# Minibinder variants against segregation and condensation protein B

The target was segregation and condensation protein B from Lactobacillaceae, possibly a single domain of it. Its binding site was largely helical, with hydrophobic patches bordered by polar side chains and loops.

Target sequence: MNAISQIEALLFVAGEDGLSAAELAKLTDYEKGAIPGLVDELWQKLNDAEGPLTIRSADGRYVLVTKPAYGKLVSKYFDLPVNSKLTQPQLETLVIVAYQQPITRVEIDQIRGVRSAGTLQKLQLHQLIEAVGRKEEVGRPILYGTTPDFLDYFGLGSLADLPELPDIRDVILSDEQRDELALFDEIDEEGDTVHDENEDEQNEVASQKRNDLNLEDKDDE

Starting binder, 63 residues with two helices: MSEKERRLAELRRESREQAEKLAEYLEKLREKGGPPTPEEYEEMLRLMQEVGIPIEKIKEVLR

Backbone model:
């Protein structure tokens, strides 16, 4: 079993996460210093072949990816119902989760003034949000957060790359509005979104991604 | 309608309008194809921020 085939097999299994030179060296028992040259050899082999695959290197990781010439074909795969572009309600909800995570569906509904169960279901199907835990209150509602695919969708390196929001308490809260906030009255608006969601389940795969999101809070303050 | 209710309705309308602008911009980028340029990337991030601002204001009103 030659070195090039070992590396190709490992990159195939690693998927979008890819592998670093150090990880490849550990798994193959080759020296770390030899890995870049072997990957270059694999890259040349893949690009010389008529096959659809090549290697991308970013952030110290090697990833097996499709060649650019297959971009339209791959895009058609992502046009399946679960990979469709996002609608305005879905984007609004996604931005709410991105800035306010961890957050429950009821909290999202209160912000939007309409039901969000359908939009949350669609965002979960797109793998842009996931369950990150349960809130400690009656009913133990699911808390939602963003995924690494959210970062890829918007081209962010981490949640820290989200633009910060200005301190709106000094900008928008006039004396009149401060008095109003002290006297919260709720008029909950019923949404026009088709309600199809009743998920209390969470995707356990997302627990690794949860930990990365928690690190964002430390970076933010 | 109370002042709080009027403010929430206005802020929710602003949030929806900004989210529609973001949706339109992302569709424009999608139709162009390829990765965003640095300028397009910065505009996308600005539009995300513009959605986030009324959302944060709504959250403060609801507190």
């Amino acid at each position: 079993m030659n070195a090039i085939s070992q590396i190709e097999a490992l990159l195939f299994v690693a998927g979008e996460d890819g592998l670093s030179a150090a990880e490849l060296a550990k798994l193959t028992d080759y020296e770390k210093g030899a890995i870049p040259g072997l990957v270059d050899e694999l890259w040349q082999k893949l690009n010389d072949a008529e096959g659809p695959l090549t290697i991308r290197s970013a952030d110290g990781r090697y990833v097996l990816v499709t060649k650019p010439a297959y971009g339209k074909l791959v895009s058609k795969y992502f046009d399946l119902p679960v990979n469709s572009k996002l609608t305005q309600p879905q984007l609004e909800t996604l931005v709410i989760v991105a800035y306010q995570q961890p957050i429950t569906r009821v909290e999202i509904d209160q912000i939007r003034g309409v039901r969000s169960a359908g939009t949350l279901q669609k965002l979960q199907l797109h793998q842009l949000i996931e369950a990150v835990g349960r809130k400690e209150e009656v009913g133990r509602p699911i808390l939602y957060g963003t995924t690494p695919d959210f970062l890829d969708y918007f081209g962010l390196g981490s949640l820290a790359d989200l633009p910060e929001l200005p301190d709106i308490r000094d900008v928008i809260l006039s004396d009149e509005q401060r008095d109003e906030l002290a006297l919260f009255d709720e008029i909950d608006e019923e949404g026009d979104t088709v309600h199809d969601e009743n998920e209390d389940e969470q995707n356990e795969v997302a627990s690794q991604k949860r930990n990365d999101l928690n690190l964002e809070d430390k970076d933010d303050e | 309608m109370s002042e709080k209710e009027r403010r929430l309705a206005e802020l929710r309308r602003e949030s929806r309008e900004q989210a529609e602008k973001l949706a339109e911009y992302l569709e424009k980028l999608r139709e162009k194809g390829g990765p965003p340029t640095p300028e397009e990337y910065e505009e996308m991030l600005r539009l995300m921020q513009e959605v986030g601002i009324p959302i944060e204001k709504i959250k403060e009103v609801l507190r």

All structures and binding effects here were computed rather than measured, and may be mistaken. Each design added swaps to the incumbent, the best binder up to that point, and was compared with it. Residues cited with numbers up to 63 belong to the binder, and higher ones to the target.

## The polar contacts of both helices

The R7T+S15N variant was predicted to bind better and became the incumbent. R7 had grazed target Q177, whereas T7 had no stable partner, and N15 kept the serine's hydrogen bond to target E92. The binder shifted, bringing I55 against target Q100 and K59 against I111 while E56 left I168. Neither swap could be credited alone.

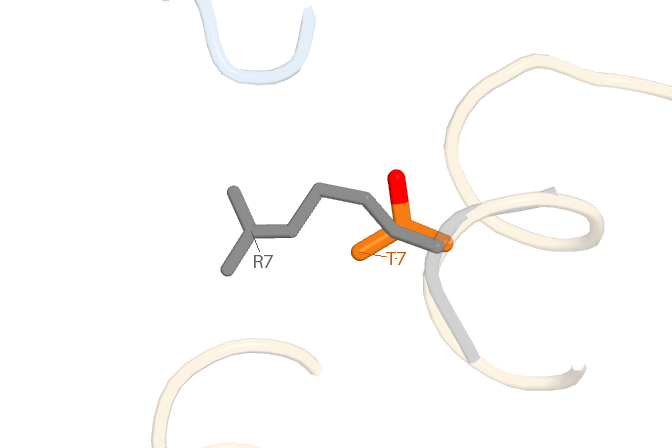
R7T, with the old side chain gray and the new one orange; target residues, blue in close-ups, are too distant to appear here. The close-ups each come from a single predicted structure, whose polar contacts are dashed; the description keeps to bonds found in a majority of the models.

Predicted binding with Q49A+K59I worsened sharply. Q49 had rested on target P163 and hydrogen-bonded to the E164 backbone, but alanine only brushed K85 and L91. I59 lost the lysine's packing on target Q100 and I111, and L45 and I55 also lost contacts, suggesting that the pair unseated helix 2.

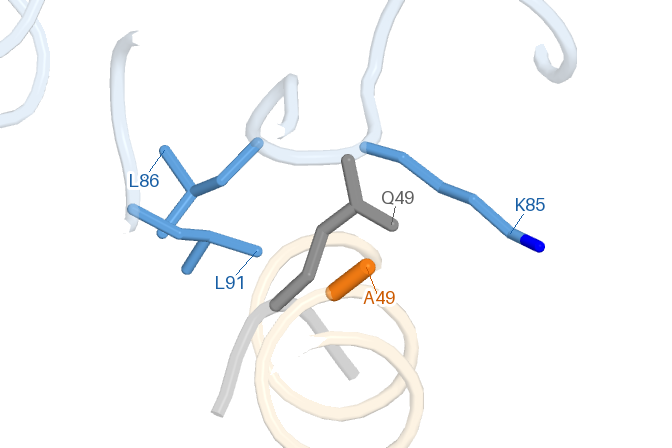
Q49A with target K85, L86 and L91.

Modelled affinity for R12L+E56D+K57R fell far below the incumbent's. R12 had hydrogen-bonded to the backbone of target Q110 and I111, E56 had bonded to Q100, and K57 had touched V171. The variant could not be placed reliably. Leucine cannot supply arginine's hydrogen bonds and aspartate has less reach than glutamate, so both polar anchors may have suffered.

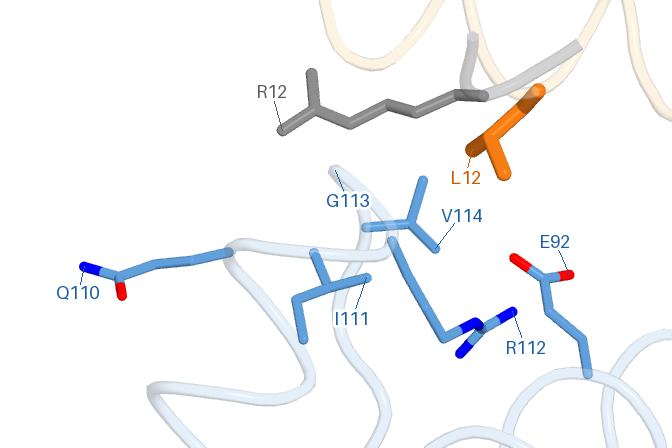
R12L beside target Q110, I111, R112 and G113.

## Helix 2 and the surface around target F154 and P163

Within the binder, R30E+M48I+Q49A left predicted affinity about the same and was not kept. E30 gave up the arginine's faint contacts near target K85. I48 held on to target F154 and added Y99, while A49 stayed on P163 without the bond to E164. That hydrogen bond therefore appeared dispensable in this setting.

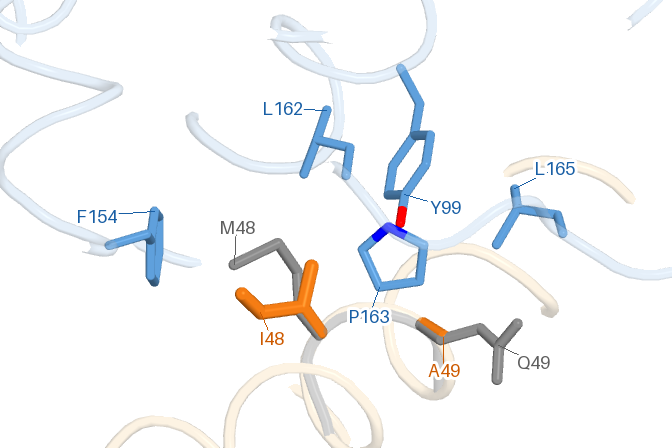
M48I+Q49A among target Y99, F154 and P163.

Against the incumbent, E3Y+E56F was computed to be far worse. E3 had no regular partner, but E56 had bonded to target Q100 and lain against L165. No dependable pose emerged. Phenylalanine cannot make that bond, so position 56 was the likelier cause.

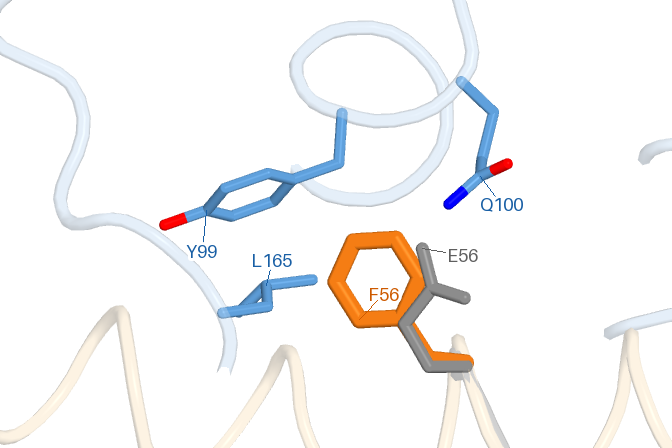
E56F with target Y99, Q100 and L165.

The E3V+M44D+L45F variant was dropped, with much weaker binding predicted. M44 had covered target F154, and L45 had met L156 and P163. The new placement was uncertain, but a carboxylate against an aromatic ring and a bulkier neighbour could each have disrupted this nonpolar patch.

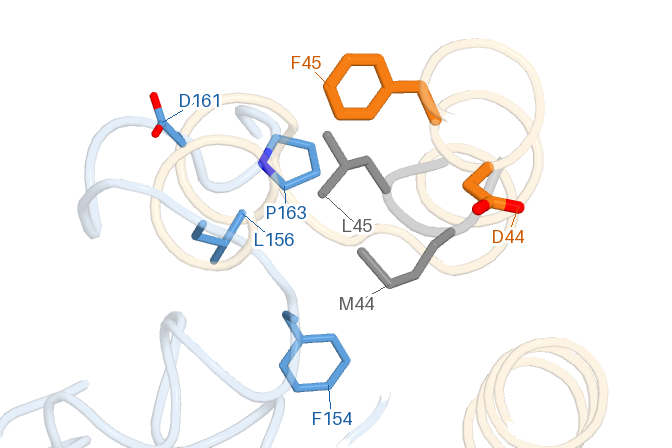
M44D+L45F near target F154, L156 and P163.

Predicted binding with L29K+Q49R+I53E held level, and the incumbent stayed. Position 29 remained off the interface. R49 reproduced the glutamine's contacts with target P163 and E164, and E53 lay on P166 as isoleucine had. Long charged side chains can pack through their carbon stems, which may explain the tolerance.

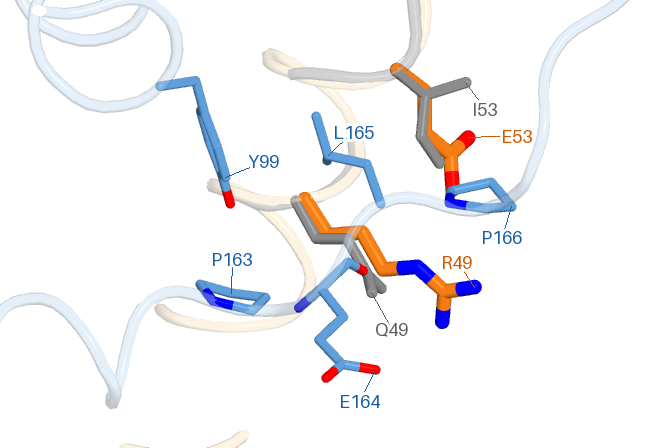
Q49R+I53E along target P163, E164, L165 and P166.

Expected affinity for Y41F+M48W+I53W declined steeply, and the binding mode was unresolved. Y41 had hydrogen-bonded to the backbone of target G155, while M48 had sat on F154 and I53 on P166. Two tryptophans may have been too bulky for these spaces, although the missing tyrosine hydroxyl could also have mattered.

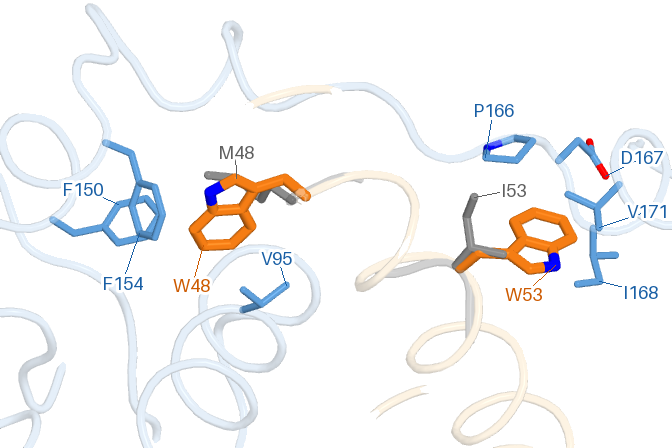
M48W+I53W with target V95, F150, F154 and P166.

The M44W+L45V+I55M change greatly decreased the binder's predicted affinity and left no trustworthy pose. Besides the contacts of M44 and L45 around target F154 and P163, it involved those of I55 with V95, I96 and Q100. All the replacements were hydrophobic, suggesting that shape mattered too.

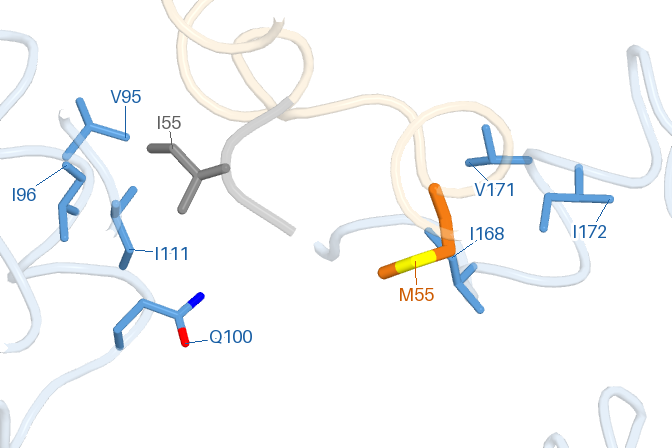
I55M among target V95, I96, Q100 and I111.

Compared with the incumbent, E3L+N15D+L45E was predicted to bind far worse. N15 had bonded to target E92, and L45 had nestled against L156 and P163. With no reliable structure, plausible causes were repulsion between aspartate and E92 and the burial of glutamate on a nonpolar surface.

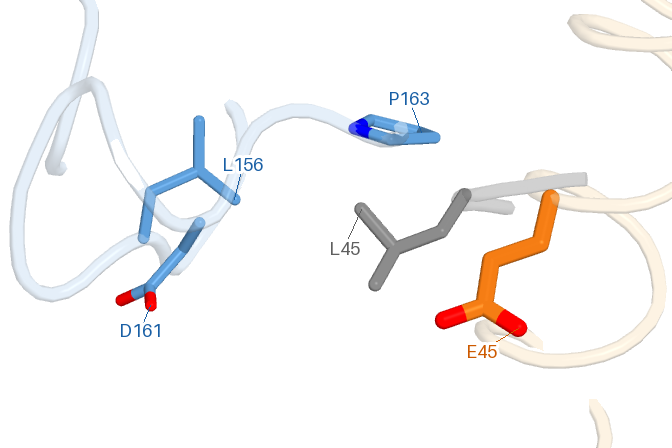
L45E beside target L156, D161 and P163.

## The target helix carrying L91, E92 and V95

The E3K+N15K+I53M variant was expected to bind much more weakly and was set aside. Its pose was unsettled. Lysine might have complemented target E92 in charge, but was perhaps too long for the space asparagine had filled. Effects from K3, or from replacing I53 at target P166, could not be separated out.

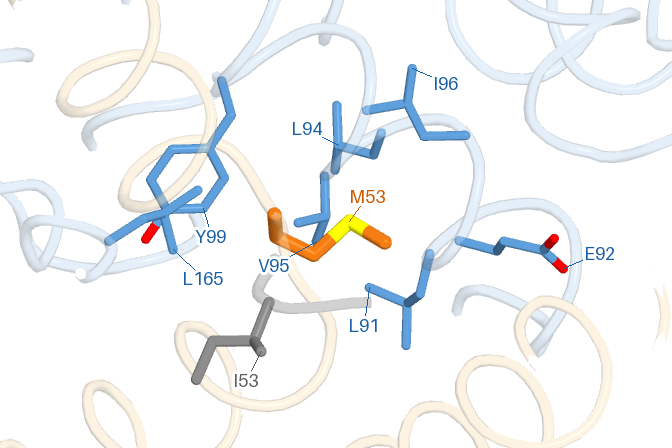
I53M with target V95, I96, Y99 and L165.

Modelled binding with P35E+V51L+I53A was roughly unchanged, so these swaps were not carried forward. E35 lost the proline's contacts with target Y77 and F78, L51 stayed on V95, and A53 left P166 and merely skimmed L165. Y41 gained packing on target F154. The contacts at 35 and 53 thus seemed expendable.

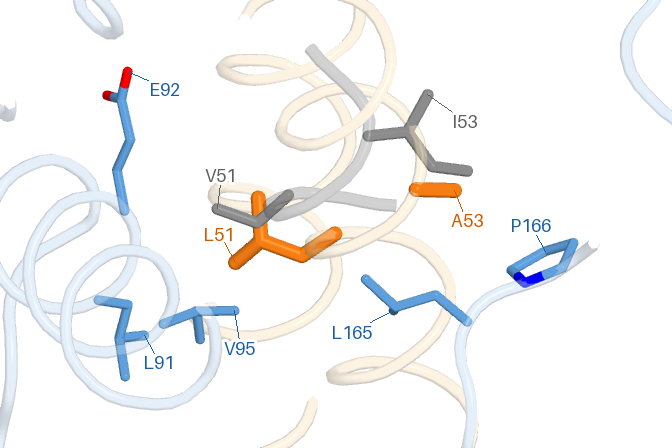
V51L+I53A near target V95, L165 and P166.

Computed affinity for L26M+E27Y dropped far below the incumbent's, with no credible placement. L26 had bridged target L91 and F154, and E27 had leaned on K85. Flexible methionine may have filled that gap less well, or tyrosine may have suited the lysine less than an acid did.

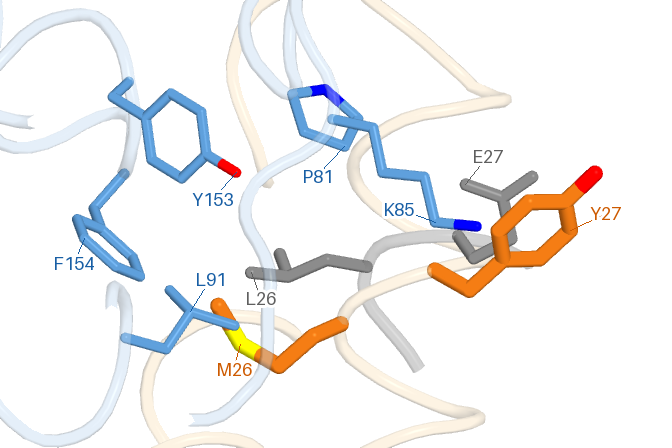
L26M+E27Y with target K85, L91 and F154.

## The flanks at target Q88, I111 and G155

Within the binder, N15S+E24D+K59I increased predicted affinity, giving a new incumbent. The restored S15 bonded to target E92, and position 24 stayed out of contact. I59 packed against target Q100 and I111 as lysine had, plausibly a better match for I111 without the charge. In the shifted pose, R16 met target Q88, Y41 met F154 and M44 met Y153, while I55 left Q100. K59I had fared badly alongside Q49A, so its value probably depended on context.

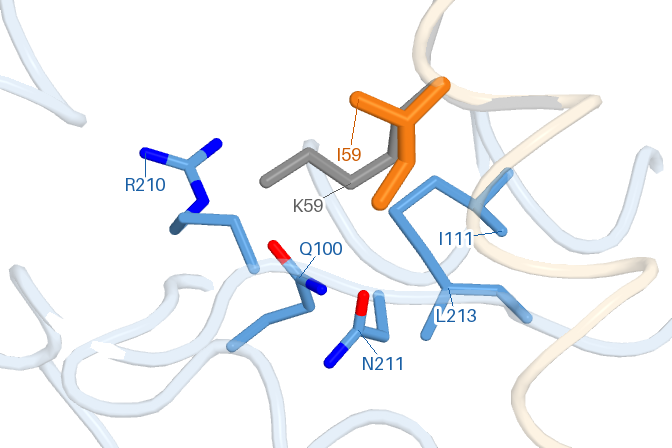
K59I beside target Q100 and I111.

Against this incumbent, R16T+Y41H was predicted to be about equivalent and was not adopted. The shorter T16 scarcely reached target Q88, where arginine had packed. H41 traded the tyrosine's packing on target F154 for hydrogen bonds to the F154 and G155 backbone. These may have offset contacts lost by T7, M44 and L45.

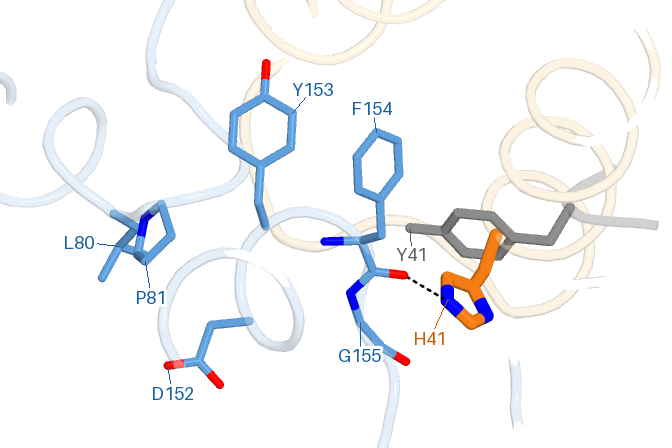
Y41H with target Y153, F154 and G155.

The E20Q+Y41H+Q49Y variant brought neither gain nor loss in predicted binding. Q20 remained on target Q88, and H41 again bonded to the F154 and G155 backbone. Y49 exchanged the bond to target E164 for packing along P163 to P166. Elsewhere, T7 lost its bond to target E180, and L26 and M44 left Y153.

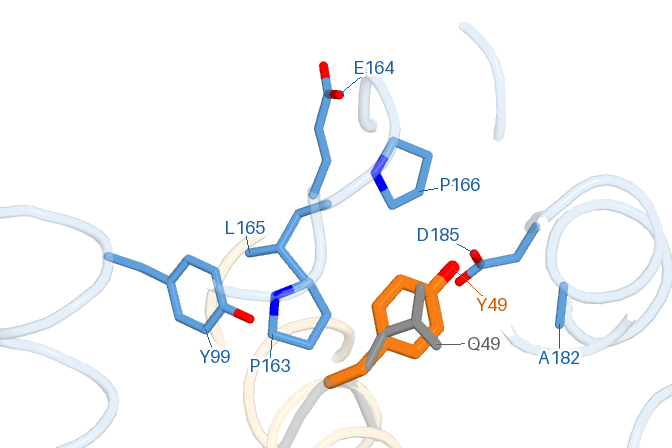
Q49Y along target P163, E164, L165 and P166.

## The whole interface

The best design came from R7T+S15N followed by N15S+E24D+K59I, a net change of R7T+E24D+K59I. It was predicted to bind far better than the start, with a confidently modelled interface in which T7 bonded to target E180 and rested on F184.

Final sequence: MSEKERTLAELRRESREQAEKLADYLEKLREKGGPPTPEEYEEMLRLMQEVGIPIEKIIEVLR

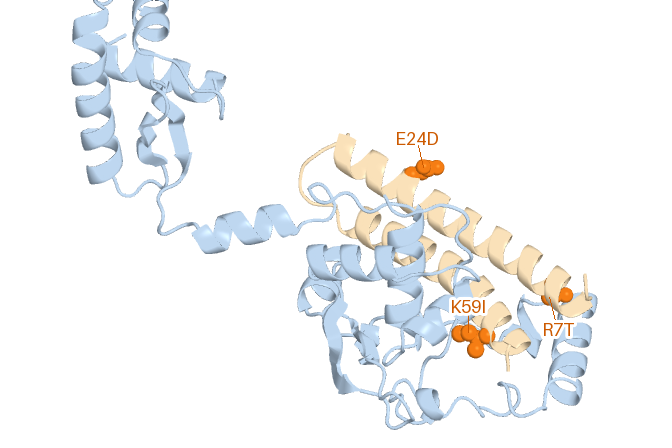
The final complex, with the target pale blue, the binder pale orange and side chains differing from the start as orange spheres.

The predictions favored medium-sized hydrophobic side chains in the binder's central contacts: L22 and L26 on target L91, M44, L45 and M48 around F154 and P163, V51 and I55 on V95, and I58, I59 and L62 on I111. Around these, they favored keeping R12 for the target backbone at Q110 and I111, a small neutral hydrogen-bond donor at 15 for E92, and E56 for Q100.

Binder positions 49 and 53 accepted varied chemistry in some combinations, and histidine was tolerated at 41. Although no swap was tested alone, the predictions argued against acids at 44 or 45, bulky aromatics at 44, 45 or 48, a charge at 15, the L26M+E27Y pair, and replacing R12 or E56.